Side-chain edits in a nanobody directed at the mRNA interferase HigB

The surface covered by the nanobody on its target, the mRNA interferase HigB from Desulfovibrionales, is a set of strands bordered by loops and helices. It mixes aromatic and aliphatic side chains with polar and charged ones. All structures and changes in binding described here are calculated, and none is measured.

Target sequence: MAGMNVLSRKTLNCYCEKYAEARGNLLAWYDLVSKKRYANHAELKKDFPSADHIGGTRYVFNIKGNNFRLIVWIRFEVGQMYVKWFGTHAEYDKIKAAEVPYDDPCH

Starting nanobody sequence: QVQLVESGGGLVQAGGSLRLSCAASGFTSNDWLGYWYRQAPGKEREWVAAIDPDGDETEYADSVKGRFTISRDNAKNTVYLQMNSLKPEDTAVYYCYVLDDREYWGQGTQVTVSA

This is the structural model for those sequences.
Amino acid sequence: MAGMNVLSRKTLNCYCEKYAEARGNLLAWYDLVSKKRYANHAELKKDFPSADHIGGTRYVFNIKGNNFRLIVWIRFEVGQMYVKWFGTHAEYDKIKAAEVPYDDPCH
Amino acid sequence: QVQLVESGGGLVQAGGSLRLSCAASGFTSNDWLGYWYRQAPGKEREWVAAIDPDGDETEYADSVKGRFTISRDNAKNTVYLQMNSLKPEDTAVYYCYVLDDREYWGQGTQVTVSA
């Protein structure tokens, strides 16, 4: 139908509370991907040129310029995205992006 | 080695209920998304429901919303689909699907809803 199904709004809201300075940028990301269906990585890059494939089903987006990183599992065939991790660039440098588990920011 | 084994399918009258199970083995953690898909004869496979690793967030296709409930028991590495108020159009093979960094499919379980 209209756009990508993002799991979950609750997770995003908790990240917005944790990183208040990125709230507007993260919600703008959510709004864009919820309104447009992407069939593959190439289509995604047209709207998000800095989005990169990490490996497997993992993709990373730059949020608020280069200040924040958002790691998302994406299943293009069924139009689903799952938010795995969100944090500052400095925090991103300390993790293994290809392996980071679901962060669970609401707990 | 990862295995997904579905069970709980069968024949039921319209208005009835069934509970499907998907036993997921071979994962080293609970950090995976669980899904149910279904495929009716002569139709494309369609997404039915999804559940996050903690079981806190769920999503449903419009055609099943309010009638089906996906859940998981991480102590048993099992995903469930509770199907209530079943209709003949729910007749399909139901597939468990798990998304880690890779995709895993079960072999499916038949659900038949008679008028």

Numbering is sequential along each chain rather than by an antibody scheme. Each candidate is made from, and compared with, the best design so far, called the template.

The L33Y candidate is predicted to bind HigB far worse than the starting template. Leu33, in the binder's CDR1, rests against target Trp73 and Tyr82. A longer, rigid tyrosine may not fit beside those rings, although the candidate yields no reliable binding geometry to confirm this.

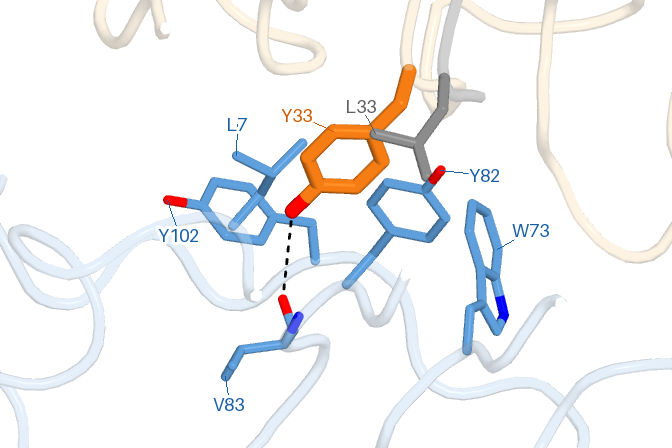
L33Y near target Trp73 and Tyr82, with the old side chain gray, the new one orange and target residues blue. Throughout, dashed lines are the polar contacts of just the one model drawn; some don't hold up in repeat predictions, and the text doesn't count them.

Judged against the template, the L99D candidate's modelled hold is looser. Leu99 in CDR3 lies against target Thr57, Trp73 and Arg75. The new complex is uncertain, but any attraction between aspartate and the arginine apparently fails to repay the loss of nonpolar surface.

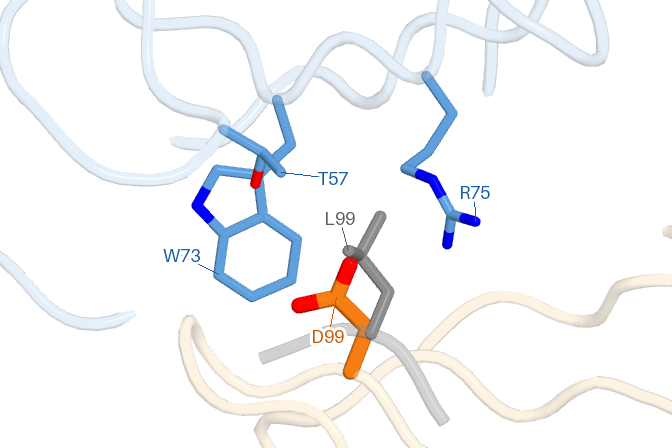
L99D with target Thr57, Trp73 and Arg75.

The binder is next altered by Y35W, D54E and L99H, and its predicted grip is greatly loosened. In the template, CDR1 Tyr35 contacts target Gln80, and CDR2 Asp54 sits near the similarly charged target Asp104. The edits enlarge the first, keep the charge of the second and replace Leu99 with a polar ring. Their effects cannot be separated, and no dependable structure emerges.

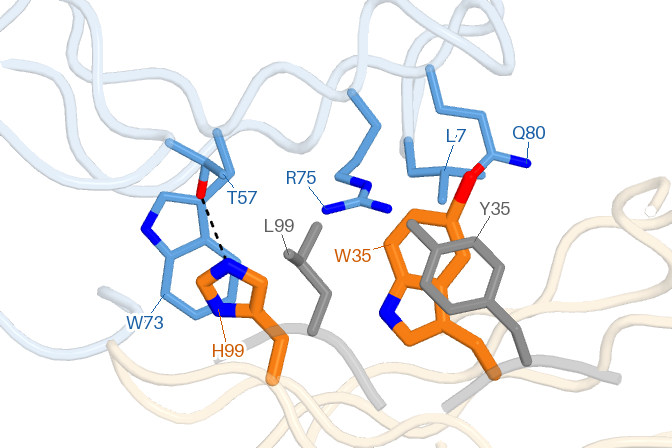
L99H and Y35W with target Trp73, Arg75 and Gln80.

Applied together, Y35F, P53I and D100Q are predicted to be detrimental to binding. They remove the hydroxyl of binder Tyr35, replace the CDR2 proline that meets target Tyr82, and lengthen and neutralize a CDR3 residue that only grazes target Thr57 and Trp73. The candidate cannot be placed reliably, and the cause remains open.

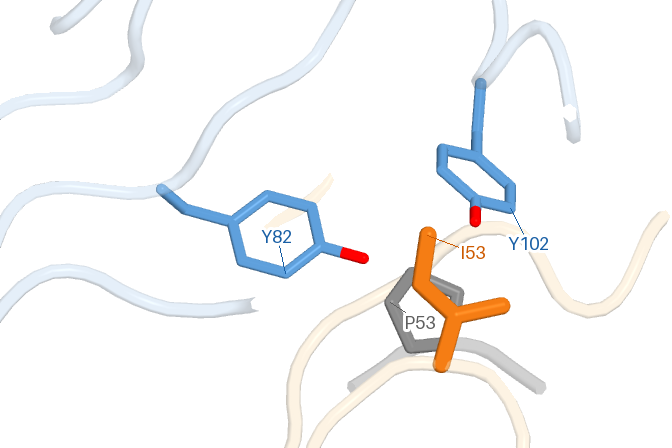
P53I with target Tyr82 and Tyr102.

Relative to the template, D54L, D100E and D101F are computed to disfavor complex formation. CDR3 Asp101 forms a salt bridge with target Arg58 and a hydrogen bond with target Trp73, and phenylalanine can reproduce neither. That loss may outweigh any relief of charge repulsion at binder position 54, but the edits are confounded and the new contacts unknown.

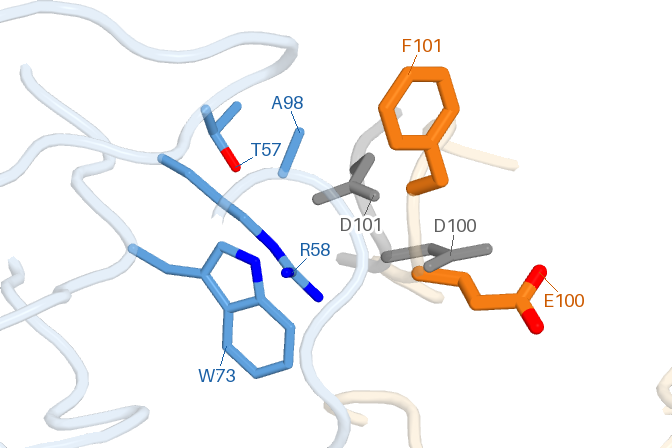
D101F and D100E with target Thr57, Arg58 and Trp73.

D100E alone is expected to render the binder much less potent at binding HigB. The edit keeps the charge and adds one methylene. The marginal contacts of binder Asp100 do not explain so large an effect, and no trustworthy geometry is obtained; this part of CDR3 may have little room.

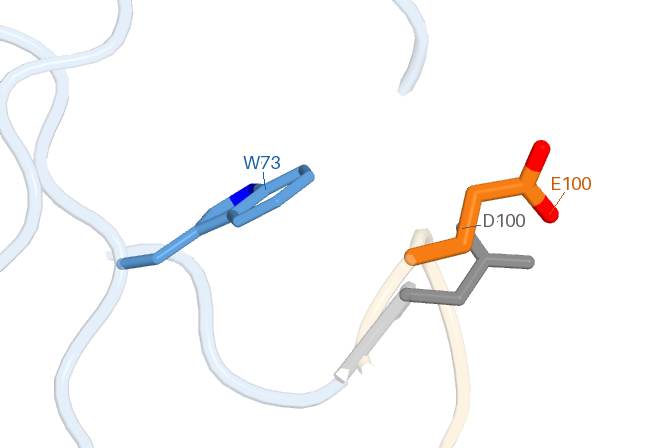
D100E beside target Trp73.

The L33I candidate is predicted to bind better, and it becomes the template. Isoleucine keeps the leucine's contacts with target Trp73 and Tyr82. Elsewhere, binder Glu57 gains hydrogen bonds to target Ser8 and the backbone of target Lys10, and the backbone of binder Asp101 gains one to target Thr57. A side chain of the same size but different branching may seat the whole binder better, where tyrosine was probably too bulky.

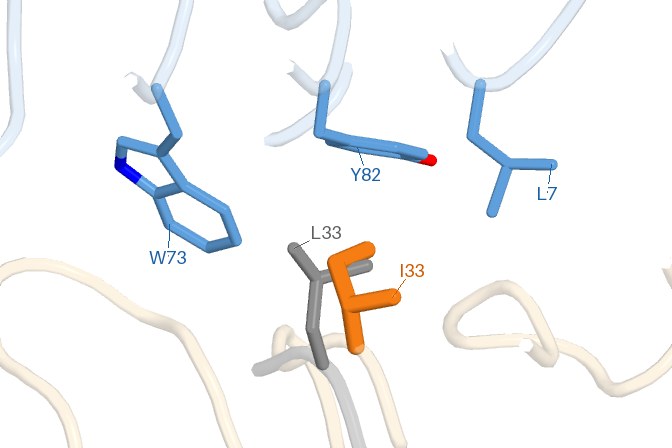
L33I with target Leu7, Trp73 and Tyr82.

With A50Q, D100G and E103N, the computed hold is far looser than the new template's. CDR2 Ala50 only brushes target Leu7, binder Asp100 now contacts target Thr57 and Trp73, and CDR3 Glu103 forms a salt bridge with target Arg75. Added bulk, a more flexible loop and the lost charge could each contribute, but the modelled complex is too uncertain to tell.

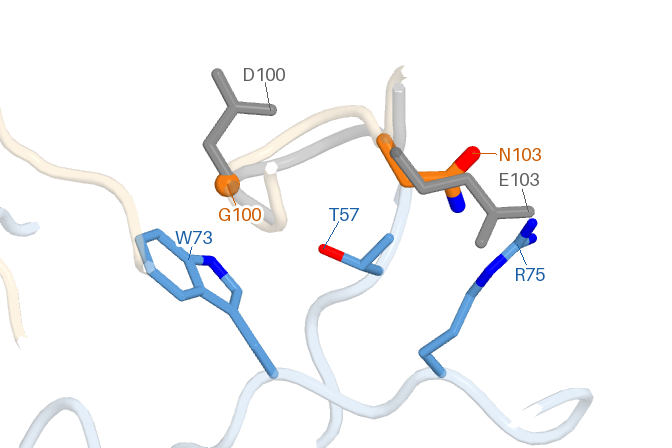
D100G and E103N with target Thr57, Trp73 and Arg75.

The binder is then altered by D100S, which tightens its predicted grip and is carried forward with L33I. Serine retains the backbone hydrogen bond to target Thr57 and the contact with target Trp73, while binder Glu57 no longer leans on target Lys10. These contacts do not explain the gain. A small, uncharged side chain may be easier to accommodate, consistent with the result for glutamate.

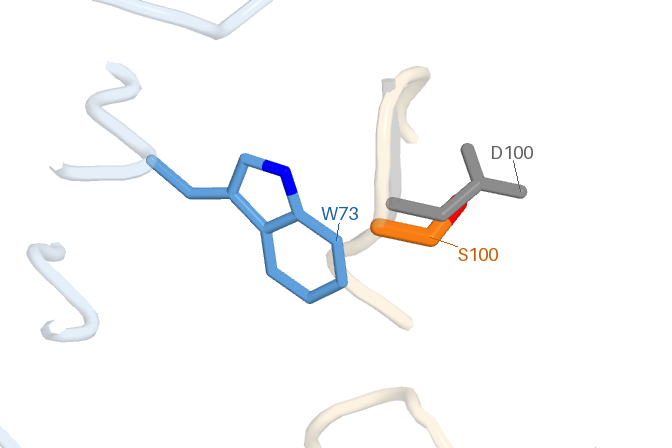
D100S beside target Trp73.

Applied to this template, P53L, D56S and D101E are predicted to benefit binding, and all three are kept. In CDR2, Leu53 meets target Tyr102 where proline met target Tyr82, and Ser56 gives up the aspartate's salt bridge to target Lys10. Binder Glu101 preserves the bonds to target Thr57, Arg58 and Trp73, and its longer chain also lies against the arginine. Binder Glu59 gains a hydrogen bond to target Asn5. The added contacts may outweigh the lost salt bridge, but no single edit can be credited.

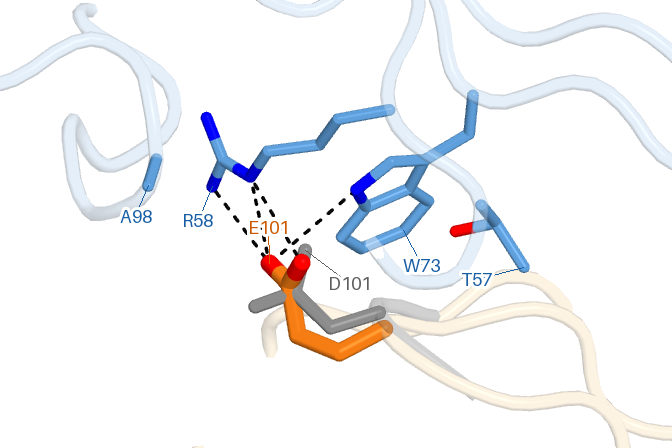
D101E with target Thr57, Arg58 and Trp73.

Relative to the updated template, E101R strongly disfavors complex formation in the prediction. It replaces the partner of target Arg58 with another positive charge. Repulsion in place of a salt bridge is the likely reason, though no credible bound arrangement is found.

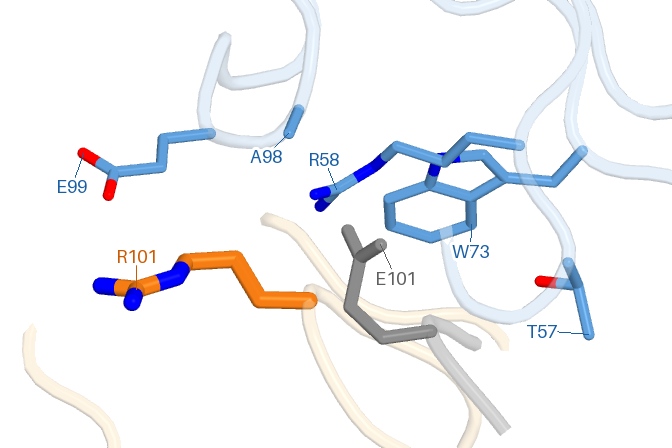
E101R with target Thr57, Arg58 and Trp73.

S100Y is expected to make the nanobody a far weaker binder. Its Ser100 sits against target Trp73, and the tyrosine's contacts cannot be assigned. Together with D100E, the result suggests a size limit at this position.

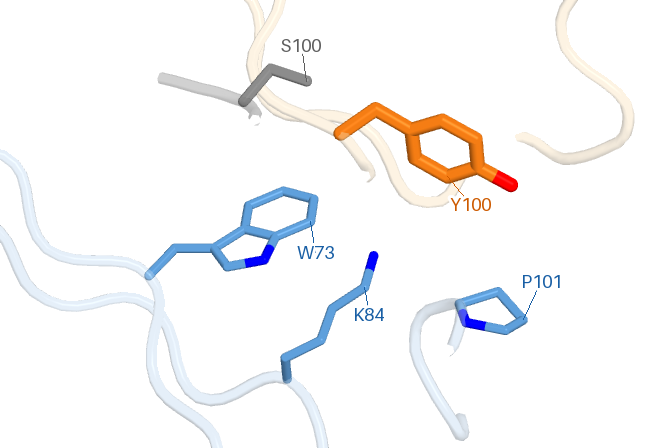
S100Y with target Trp73, Lys84 and Pro101.

The L53F candidate is predicted to bind worse. Phenylalanine still contacts target Tyr102, but binder Glu59 loses its hydrogen bond to target Asn5. The larger ring may shift CDR2 away from its preferred position.

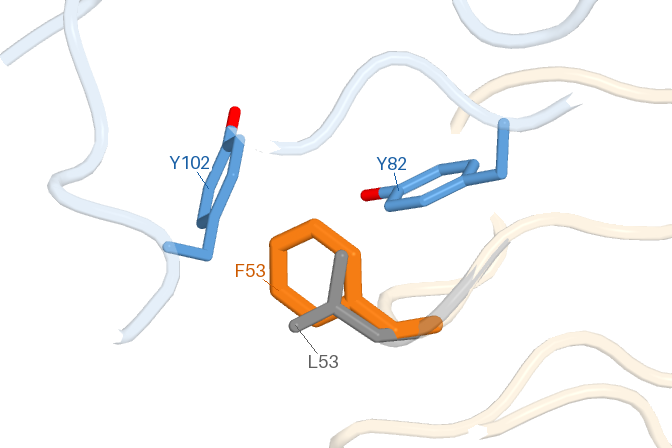
L53F with target Tyr82 and Tyr102.

Judged against the template, the L99I candidate's modelled hold is much looser. Isoleucine still touches target Trp73, Arg75 and Gln80 but no longer reaches target Thr57, and binder Glu101 loses its hydrogen bond to the tryptophan. The exchange that helped at binder position 33 thus hurts here, suggesting that shape matters as well as hydrophobicity.

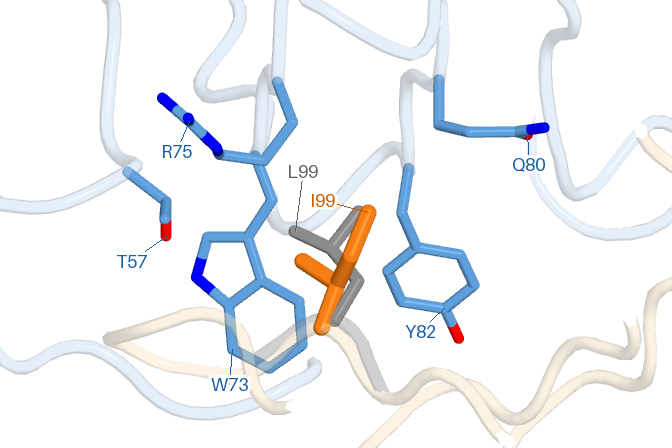
L99I with target Thr57, Trp73, Arg75 and Gln80.

When the binder is altered by Y35W alone, its computed grip is sharply loosened. In the template, Tyr35 both rests on target Gln80 and hydrogen bonds to it. Tryptophan lacks the hydroxyl and needs more room, either of which could matter, but its placement is unresolved.

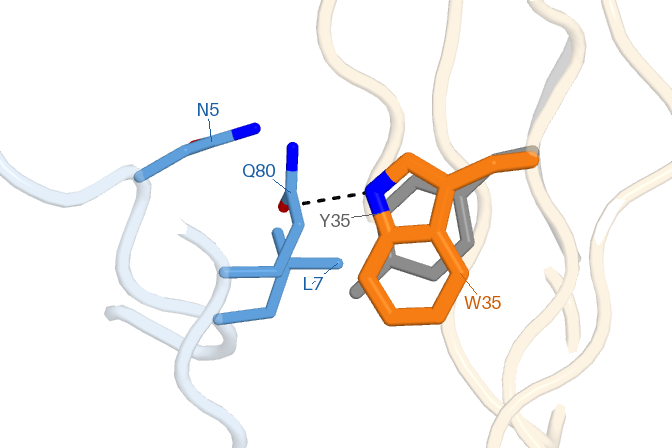
Y35W with target Asn5, Leu7 and Gln80.

Applied together, D31H, E101D and E103G are predicted to be highly detrimental. In the template, CDR1 Asp31 and CDR3 Glu101 and Glu103 form salt bridges with target Lys84, Arg58 and Arg75, respectively. Removing two acids and shortening the other plausibly weakens this charge pairing, although no reliable structure apportions the loss.

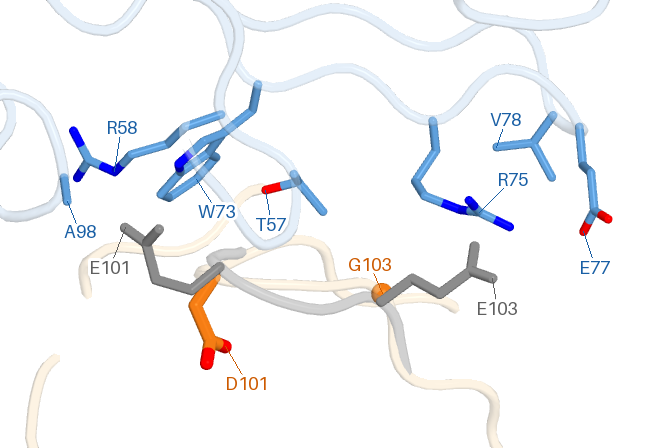
E101D and E103G laid onto the template's pose, with target Arg58, Trp73 and Arg75.

The best design overall carries L33I, P53L, D56S, D100S and D101E. It is predicted to bind far better than the starting nanobody, and its interface is modelled with confidence.

Final nanobody sequence: QVQLVESGGGLVQAGGSLRLSCAASGFTSNDWIGYWYRQAPGKEREWVAAIDLDGSETEYADSVKGRFTISRDNAKNTVYLQMNSLKPEDTAVYYCYVLSEREYWGQGTQVTVSA

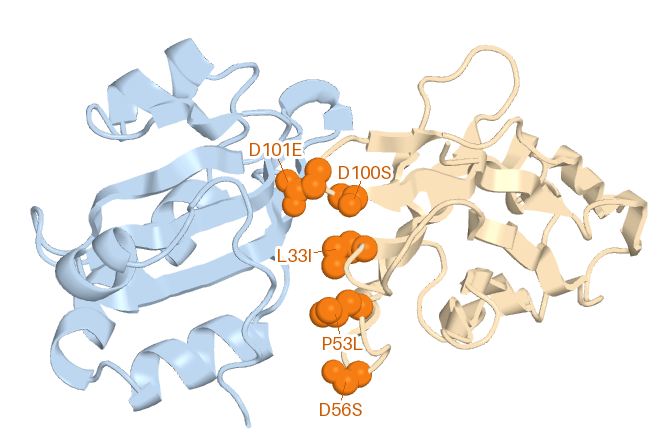
The final complex, with the target pale blue, the binder pale orange and side chains that differ from the start as orange spheres.

The predictions favor a binder that covers target Trp73 and Tyr82 with closely fitted aliphatic side chains: isoleucine at binder position 33 against both rings, and leucine at 99 against the tryptophan. They also favor a small serine at binder position 100, tyrosine at 35 facing target Gln80, and leucine over phenylalanine at 53 beside target Tyr102. Around this center, acids at binder positions 31, 101 and 103 pair with target Lys84, Arg58 and Arg75, with the clearest evidence at 101. Binder Glu57 and Glu59 add hydrogen bonds near the target's amino terminus, while binder Tyr37, Tyr97 and Trp105 cover target Val78.

The predictions argue against larger aromatic side chains at binder positions 33, 35 and 53, long or bulky residues at 100, aspartate or isoleucine at 99, and positive charge at 101. Even conservative edits need to be judged one position at a time on this surface.